# Designing a minibinder for a CheW-like protein

The target is a CheW-like domain-containing protein from a BD1-7 clade bacterium. Its binding site combines a loop with neighbouring strands and helices.

Target sequence: MTQHLQQFLHVQCQQFDLLVPVSQIHEVVGSAAAGTQADQHTLRWRDETLPVMNLTAQLTGQADQQVGDYLILSGAEGNHNVAVGVSQVVNIESLAEDAFSEIPQLDFPFNDYFDKAYVHPQRQQCIYRLKDMTLLAEVGEPT

Starting binder, 63 residues: MPEGFSIEEIERLMDEDPDFFRALVELLLRIMDENPGIFGWSPEDLEEVKRRLRELYREYERR

Computed backbone of the complex, before any changes:
């Protein structure tokens, strides 16, 4: 009966619902609160200048200027922190590993950005667990 | 049918995890209608996948 529960931040990027482990998040910064400290490429955060990765734009292939929230995550070795832009934050889910399903072979972006899927029992929607961003720092362009 | 996409793996979900099947197929069809270029497939491959997904979804609904 005892399960190891991990907390995930449920975020949205257009059509995609995603889970990001809370343990990987240093802070969530709302776009309004960031104000002029953020642009397409950088975010000023705690006296650091962080590169911005607009995750919604990456997943949809569309230039999207609407970042609702920035998730401050650790970058790859040699990078300090990265500001990952998402469309909005929804809530927090506490889930055990056995709540997740394997993702079938679906091509980009599913198998490139996500490692597991969770079907929310009330909303009947797929929510995808984002791969560890420190492992995704060198994701190339789709070919 | 695009090489990176397995309709057979999706079809198996209909029996093994029908809630995941339904949620996944509904999402895929919505994405293909709203952002058809996202996968980078030819128009012929896109339409073939959409047709197969709709067929599977109708089978699911009949169960």
């Amino acid at each position: 009966m005892t399960q190891h529960l991990q907390q995930f931040l449920h975020v949205q990027c257009q059509q995609f619902d995603l889970l990001v482990p809370v343990s990987q998040i240093h802070e969530v910064v709302g776009s309004a609160a960031a104000g002029t400290q953020a642009d397409q490429h950088t975010l000023r955060w705690r006296d650091e200048t962080l590169p911005v990765m607009n995750l919604t734009a990456q997943l949809t292939g569309q230039a999207d200027q609407q970042v609702g929230d920035y998730l401050i995550l650790s970058g790859a070795e040699g990078n300090h922190n990265v500001a990952v832009g998402v469309s909005q934050v929804v809530n927090i889910e506490s889930l055990a590993e056995d709540a997740f399903s394997e993702i079938p072979q679906l091509d980009f972006p599913f198998n490139d950005y996500f490692d597991k899927a969770y079907v929310h029992p009330q909303r009947q929607q797929c929510i995808y667990r984002l791969k560890d961003m420190t492992l995704l720092a060198e994701v190339g362009e789709p070919t | 049918m695009p090489e990176g996409f397995s309709i057979e793996e999706i079809e198996r979900l209909m029996d093994e995890d029908p809630d995941f099947f339904r949620a996944l197929v509904e999402l895929l069809l919505r994405i293909m209608d709203e952002n058809p270029g996202i996968f980078g497939w030819s128009p012929e491959d896109l339409e073939e996948v959409k047709r197969r997904l709709r067929e599977l979804y109708r089978e699911y609904e009949r169960r």

The binder's N-terminal loop and first helix lie along the target's S101–F108 loop. Its second helix reaches across to the target strands bearing F16 and C126, and a later binder loop meets target T60 and F110. All structures and outcomes here come from computer prediction, not laboratory measurement.

## Along the target's loop

Q: True or false: E3R weakens the binder's predicted hold on the target.

A: False; predicted binding barely shifts. Neither glutamate nor arginine makes a lasting target contact from this position in the binder's N-terminal loop, which probably explains why reversing the charge matters so little. The starting design stays.

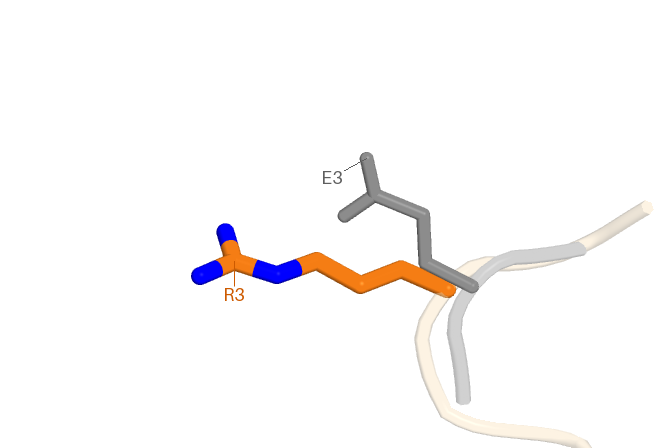
E3R, with no target residue near enough to draw; close-ups show the old side chain in gray, the new in orange and target residues in blue. In every panel, a dashed line is a polar contact in that particular model; only those that persist from model to model count as bonds in the text.

Q: True or false: a design with E9Q and D17E would outperform the starting design.

A: True, by a large predicted margin, and both mutations carry forward. In the first helix, binder Q9 keeps the hydrogen bond to the backbone of target Q105 but no longer rests against target P104. In the following loop, binder E17 bonds to target S101 as aspartate does. A neutral amide may suit the backbone better, or the longer acid may reach the serine more comfortably, but neither mutation can be credited alone.

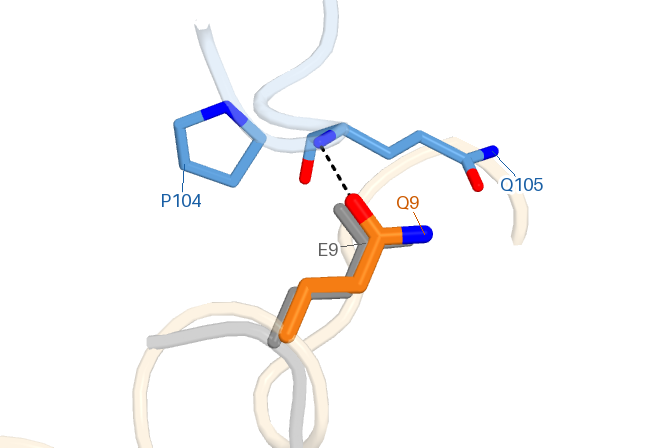
E9Q beside target P104 and Q105.

Q: Would F5W be a step backward for this binder?

A: Yes, predicted binding worsens sharply. Either ring lies against target L106, but with tryptophan the flanking binder residues G4 and S6 lose their backbone hydrogen bonds to target D107 and Q105. The larger ring may pry the backbones apart, and new packing along the binder's second helix does not compensate.

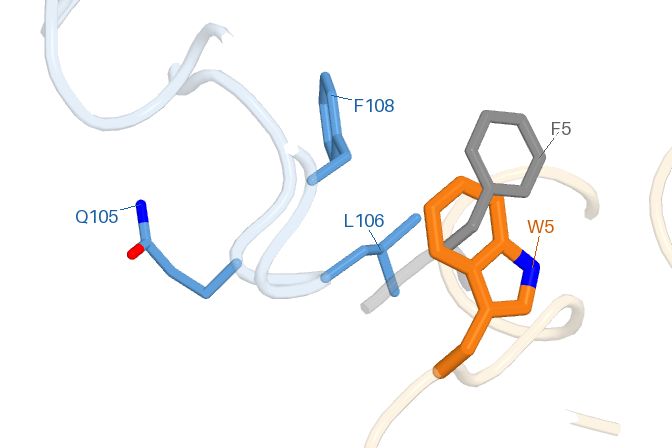
F5W with target Q105, L106 and F108.

Q: What is the predicted consequence of F5L with L24M?

A: Decline, and a large one. Binder L5 still meets target L106, while M24, in the binder's second helix, still meets target P104 and L106. Binder I38 even gains contact with target L59. The contacts do not explain the loss, and either mutation could be responsible.

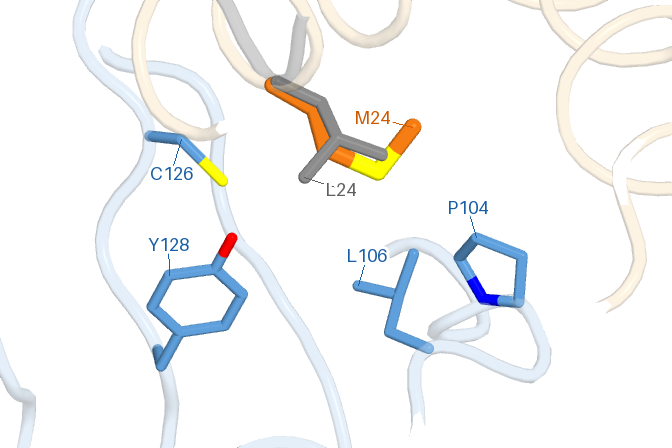
L24M among target P104, L106, C126 and Y128.

Q: Could you check whether I10V gives the target a stronger partner than the best design so far?

A: Yes, a stronger one is predicted, and V10 is kept. Isoleucine in the binder's first helix presses against target L106, whereas valine only grazes target P104 and L106. Binder G4 gains a backbone hydrogen bond to target Q105, suggesting that the smaller side chain lets the binder's loop settle into place.

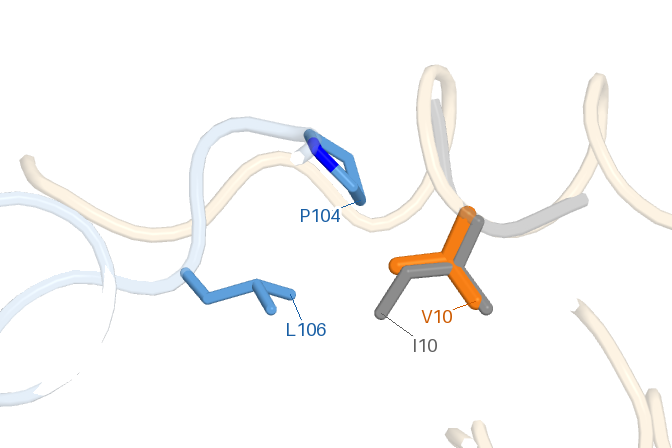
I10V near target P104 and L106.

Q: True or false: E3R, now made alongside Q9, V10 and E17, weakens predicted binding.

A: False; it hardly moves. Binder E3 now has a backbone hydrogen bond to target Q105, which arginine only brushes. That bond appears dispensable, and E3 stays.

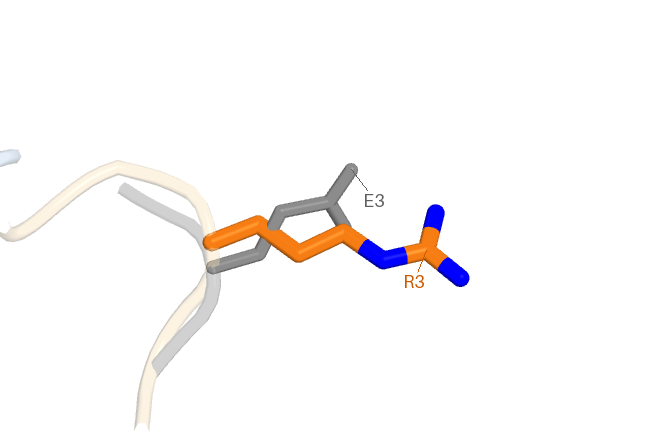
E3R, with no target residue close enough to show.

## The helices and their flanking loops

Q: True or false: D19G with L24I would outperform the best design so far.

A: False, it is predicted to underperform. Binder position 19 is at the interface's fringe either way. Binder I24 keeps target L106 but trades P104 for F110 and Y128, and losses elsewhere include the bond from binder G4 to target Q105. Glycine and β-branched isoleucine both favor helices less than the residues they replace, so either could contribute.

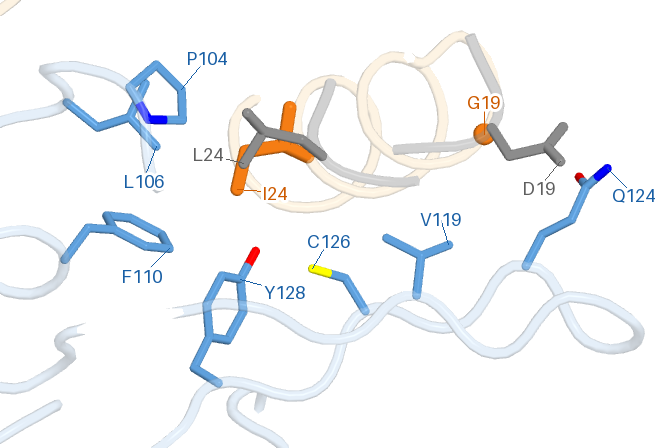
L24I and D19G with target residues including P104, L106, F110, V119 and Y128.

Q: Would L13M with L24W be a step backward?

A: Yes, a long one in predicted binding. Both binder leucines touch target P104, and L24 also touches target L106. The mutant cannot be placed reliably on the target, so its contacts are unknown. Tryptophan may be too bulky here, though its effect is not separated from methionine's.

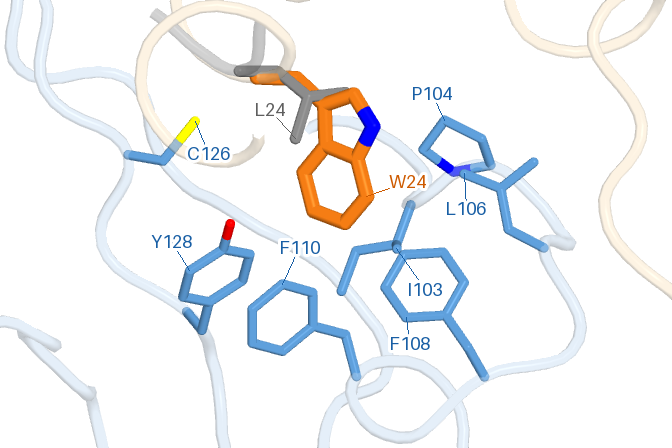
L24W amid target residues including P104, L106, F110 and Y128.

Q: Describe the predicted effect of E17K on binding.

A: Decline. Lysine in this binder loop still hydrogen bonds to target S101, so the contacts offer no explanation. Aspartate, glutamate and lysine all make the bond, which suggests that charge or geometry matters too.

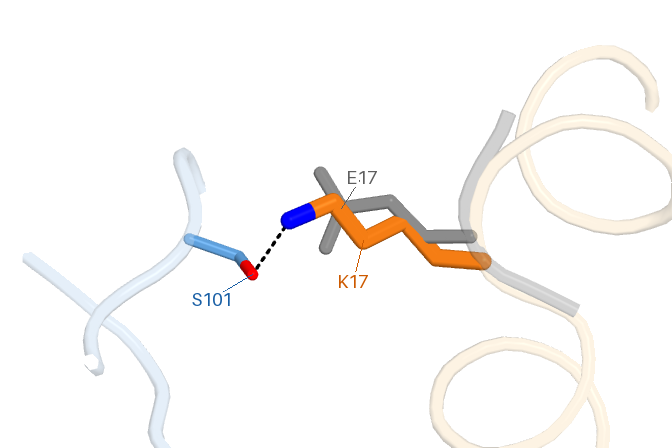
E17K beside target S101.

Q: Could you check whether Q9L with F39I makes a stronger partner than the best design so far?

A: No, the prediction is a far weaker one, with no dependable placement on the target. Leucine cannot reproduce a side-chain hydrogen bond from binder Q9 to the backbone of target Q105. Isoleucine lacks the ring of binder F39, which lies against target F110. Either change might be to blame.

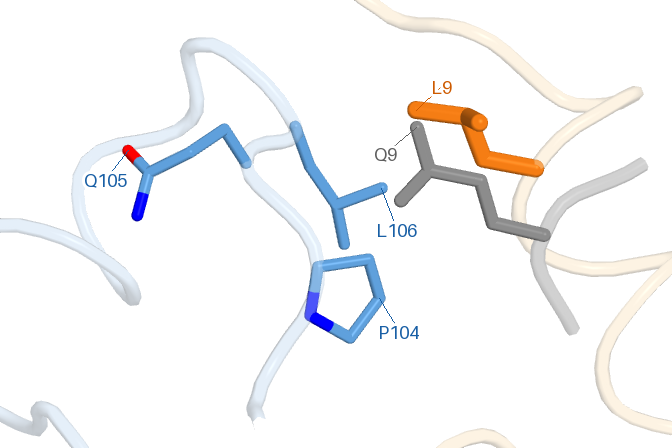
Q9L with target P104, Q105 and L106.

Q: True or false: F5M makes this a weaker binder.

A: True, it is predicted to weaken. Methionine keeps the contact with target L106, and binder N35 gains a hydrogen bond to target Q62, so no lost contact accounts for the result. Together with the tryptophan design, this suggests that the position suits phenylalanine's particular size and flat shape.

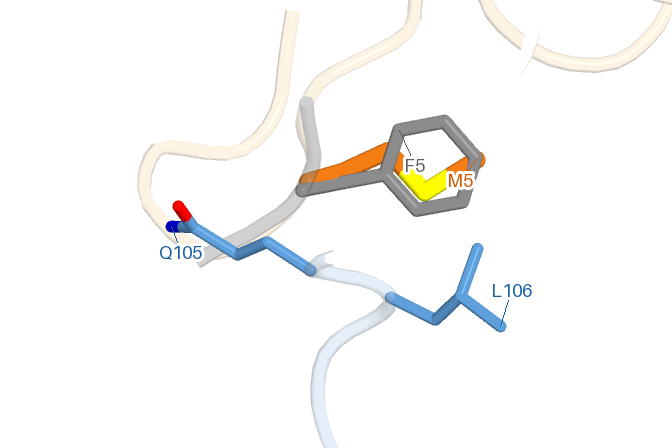
F5M next to target Q105 and L106.

## The edges of the interface

Q: True or false: G4R with R22S would outperform the best design so far.

A: False, the two are predicted to roughly tie. Binder R4 keeps the backbone bond to target D107 and adds salt bridges to target D107 and D112. Meanwhile, serine at binder position 22 gives up arginine's hydrogen bond and packing with target Q124, and binder E3 loses its bond to target Q105. Gains and losses may cancel, or all may be minor. Neither mutation is kept.

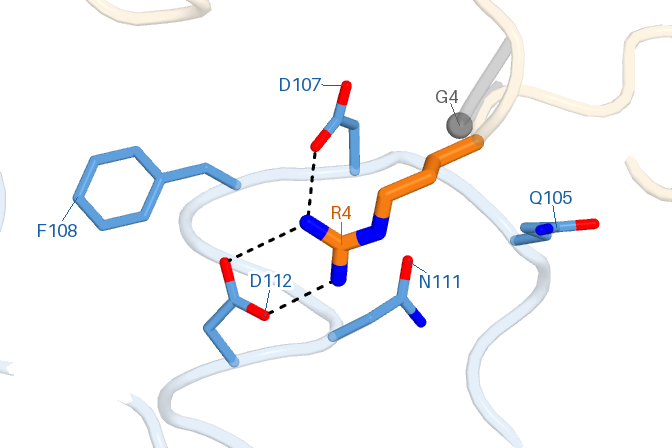
G4R with target Q105, D107, F108, N111 and D112.

Q: Would I38E set this binder back?

A: Yes, modelled binding worsens. From the loop after the second helix, binder I38 nestles against target F16, L59 and T60. Glutamate retains only the threonine contact, and its charge probably suits this largely nonpolar patch poorly. Some packing is gained elsewhere, but binder G4 loses its bond to target Q105.

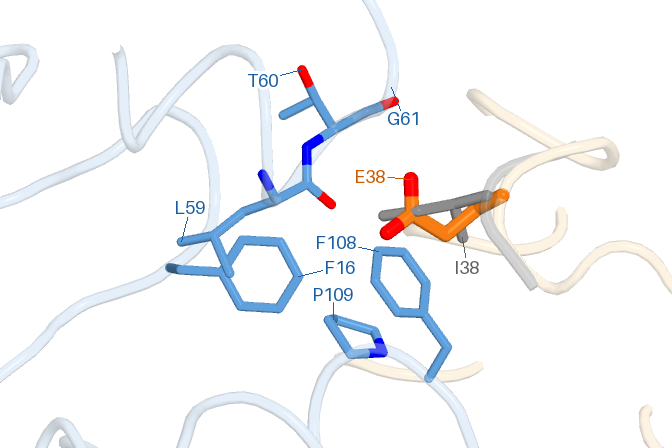
I38E near target residues including F16, L59 and T60.

Q: What is the predicted binding consequence of I38L?

A: None. Like glutamate, leucine loses target F16 and L59 and keeps T60, but it also reaches target P109. Nonpolar character therefore seems more important here than the exact partners. I38 stays.

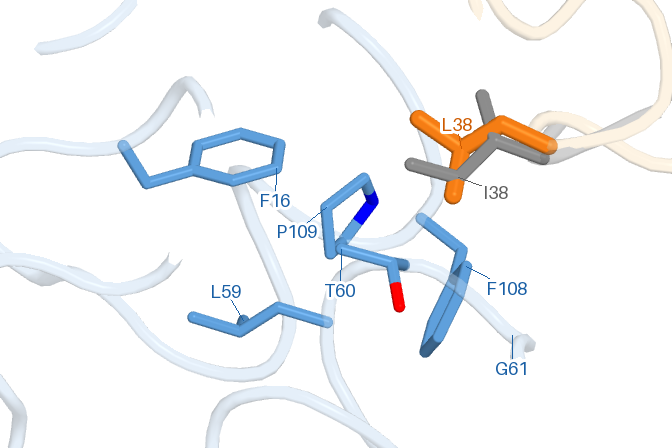
I38L near target residues including F16, T60 and P109.

## The middle of the second helix

Q: Could you check whether L24P offers the target a stronger partner than the best design so far?

A: No, a much weaker one is expected, and no trustworthy bound arrangement emerges. Binder L24 sits mid-helix against target P104 and L106. Proline lacks both leucine's reach and the backbone NH needed for helical hydrogen bonding, so it probably distorts the helix.

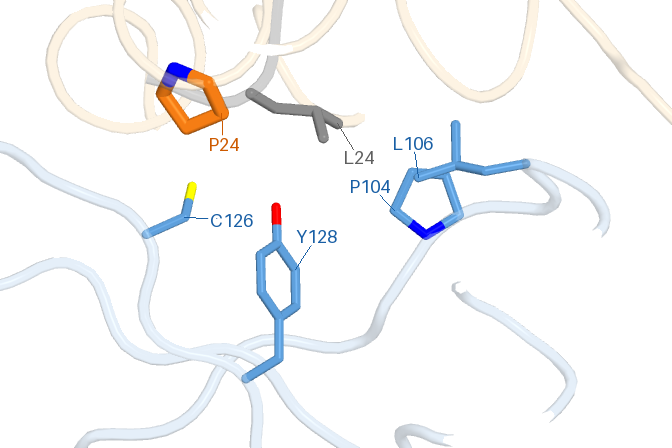
L24P laid onto the earlier design's pose, with target P104, L106, C126 and Y128.

Q: True or false: L27D makes this a weaker binder.

A: False, predicted binding becomes much stronger, and D27 is kept. Leucine lies against target F110 and Y128, whereas aspartate hydrogen bonds to that tyrosine. Binder R30 gains a hydrogen bond to the backbone of target Q15, and binder A23 and L28 gain packing with target V119 and L106, respectively. A short acid suits a tyrosine hydroxyl and may let the whole helix sit more snugly.

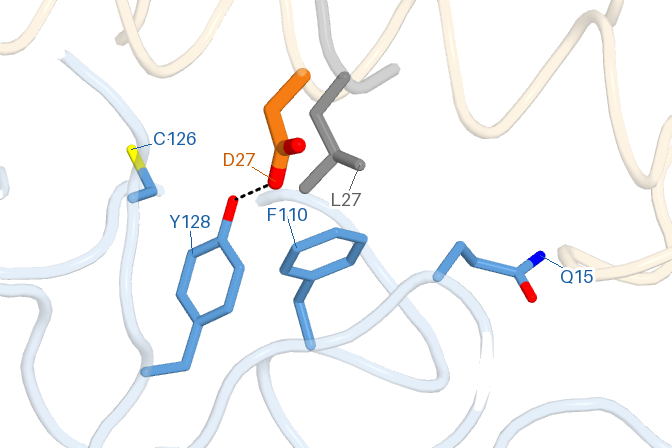
L27D with target Q15, F110, C126 and Y128.

## The whole interface

The best design overall carries E9Q, I10V, D17E and L27D, and is predicted to bind far better than the start.

Final sequence: MPEGFSIEQVERLMDEEPDFFRALVEDLLRIMDENPGIFGWSPEDLEEVKRRLRELYREYERR

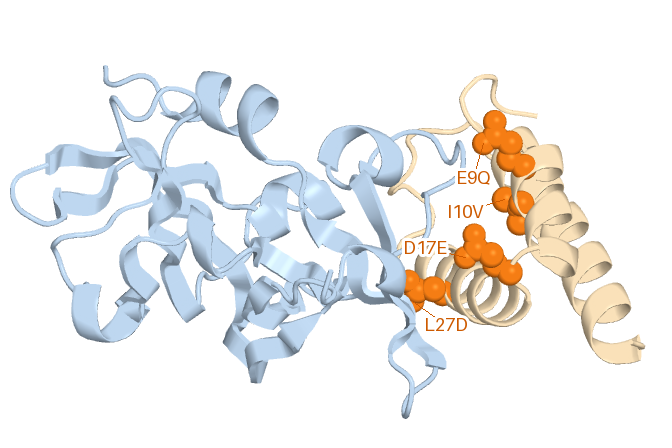
The final complex, with the target pale blue, the binder pale orange and side chains that differ from the start as orange spheres.

The predictions favor a binder that pairs its backbone, through G4 and S6, with target D107 and Q105, and surrounds target P104 and L106 with nonpolar side chains. Phenylalanine at binder position 5 and leucine at 24 fare best among the designs tried, with the smaller valine preferred at 10. Binder L13, F20, L28, I31 and F39 extend this packing, though none is tested alone, and position 38 accepts isoleucine or leucine.

The favored polar contacts are binder D27 with target Y128 and, as a pair, binder Q9 and E17 with target Q105 and S101. The predictions argue against tryptophan or methionine at binder position 5, lysine at 17, proline at 24 and glutamate at 38.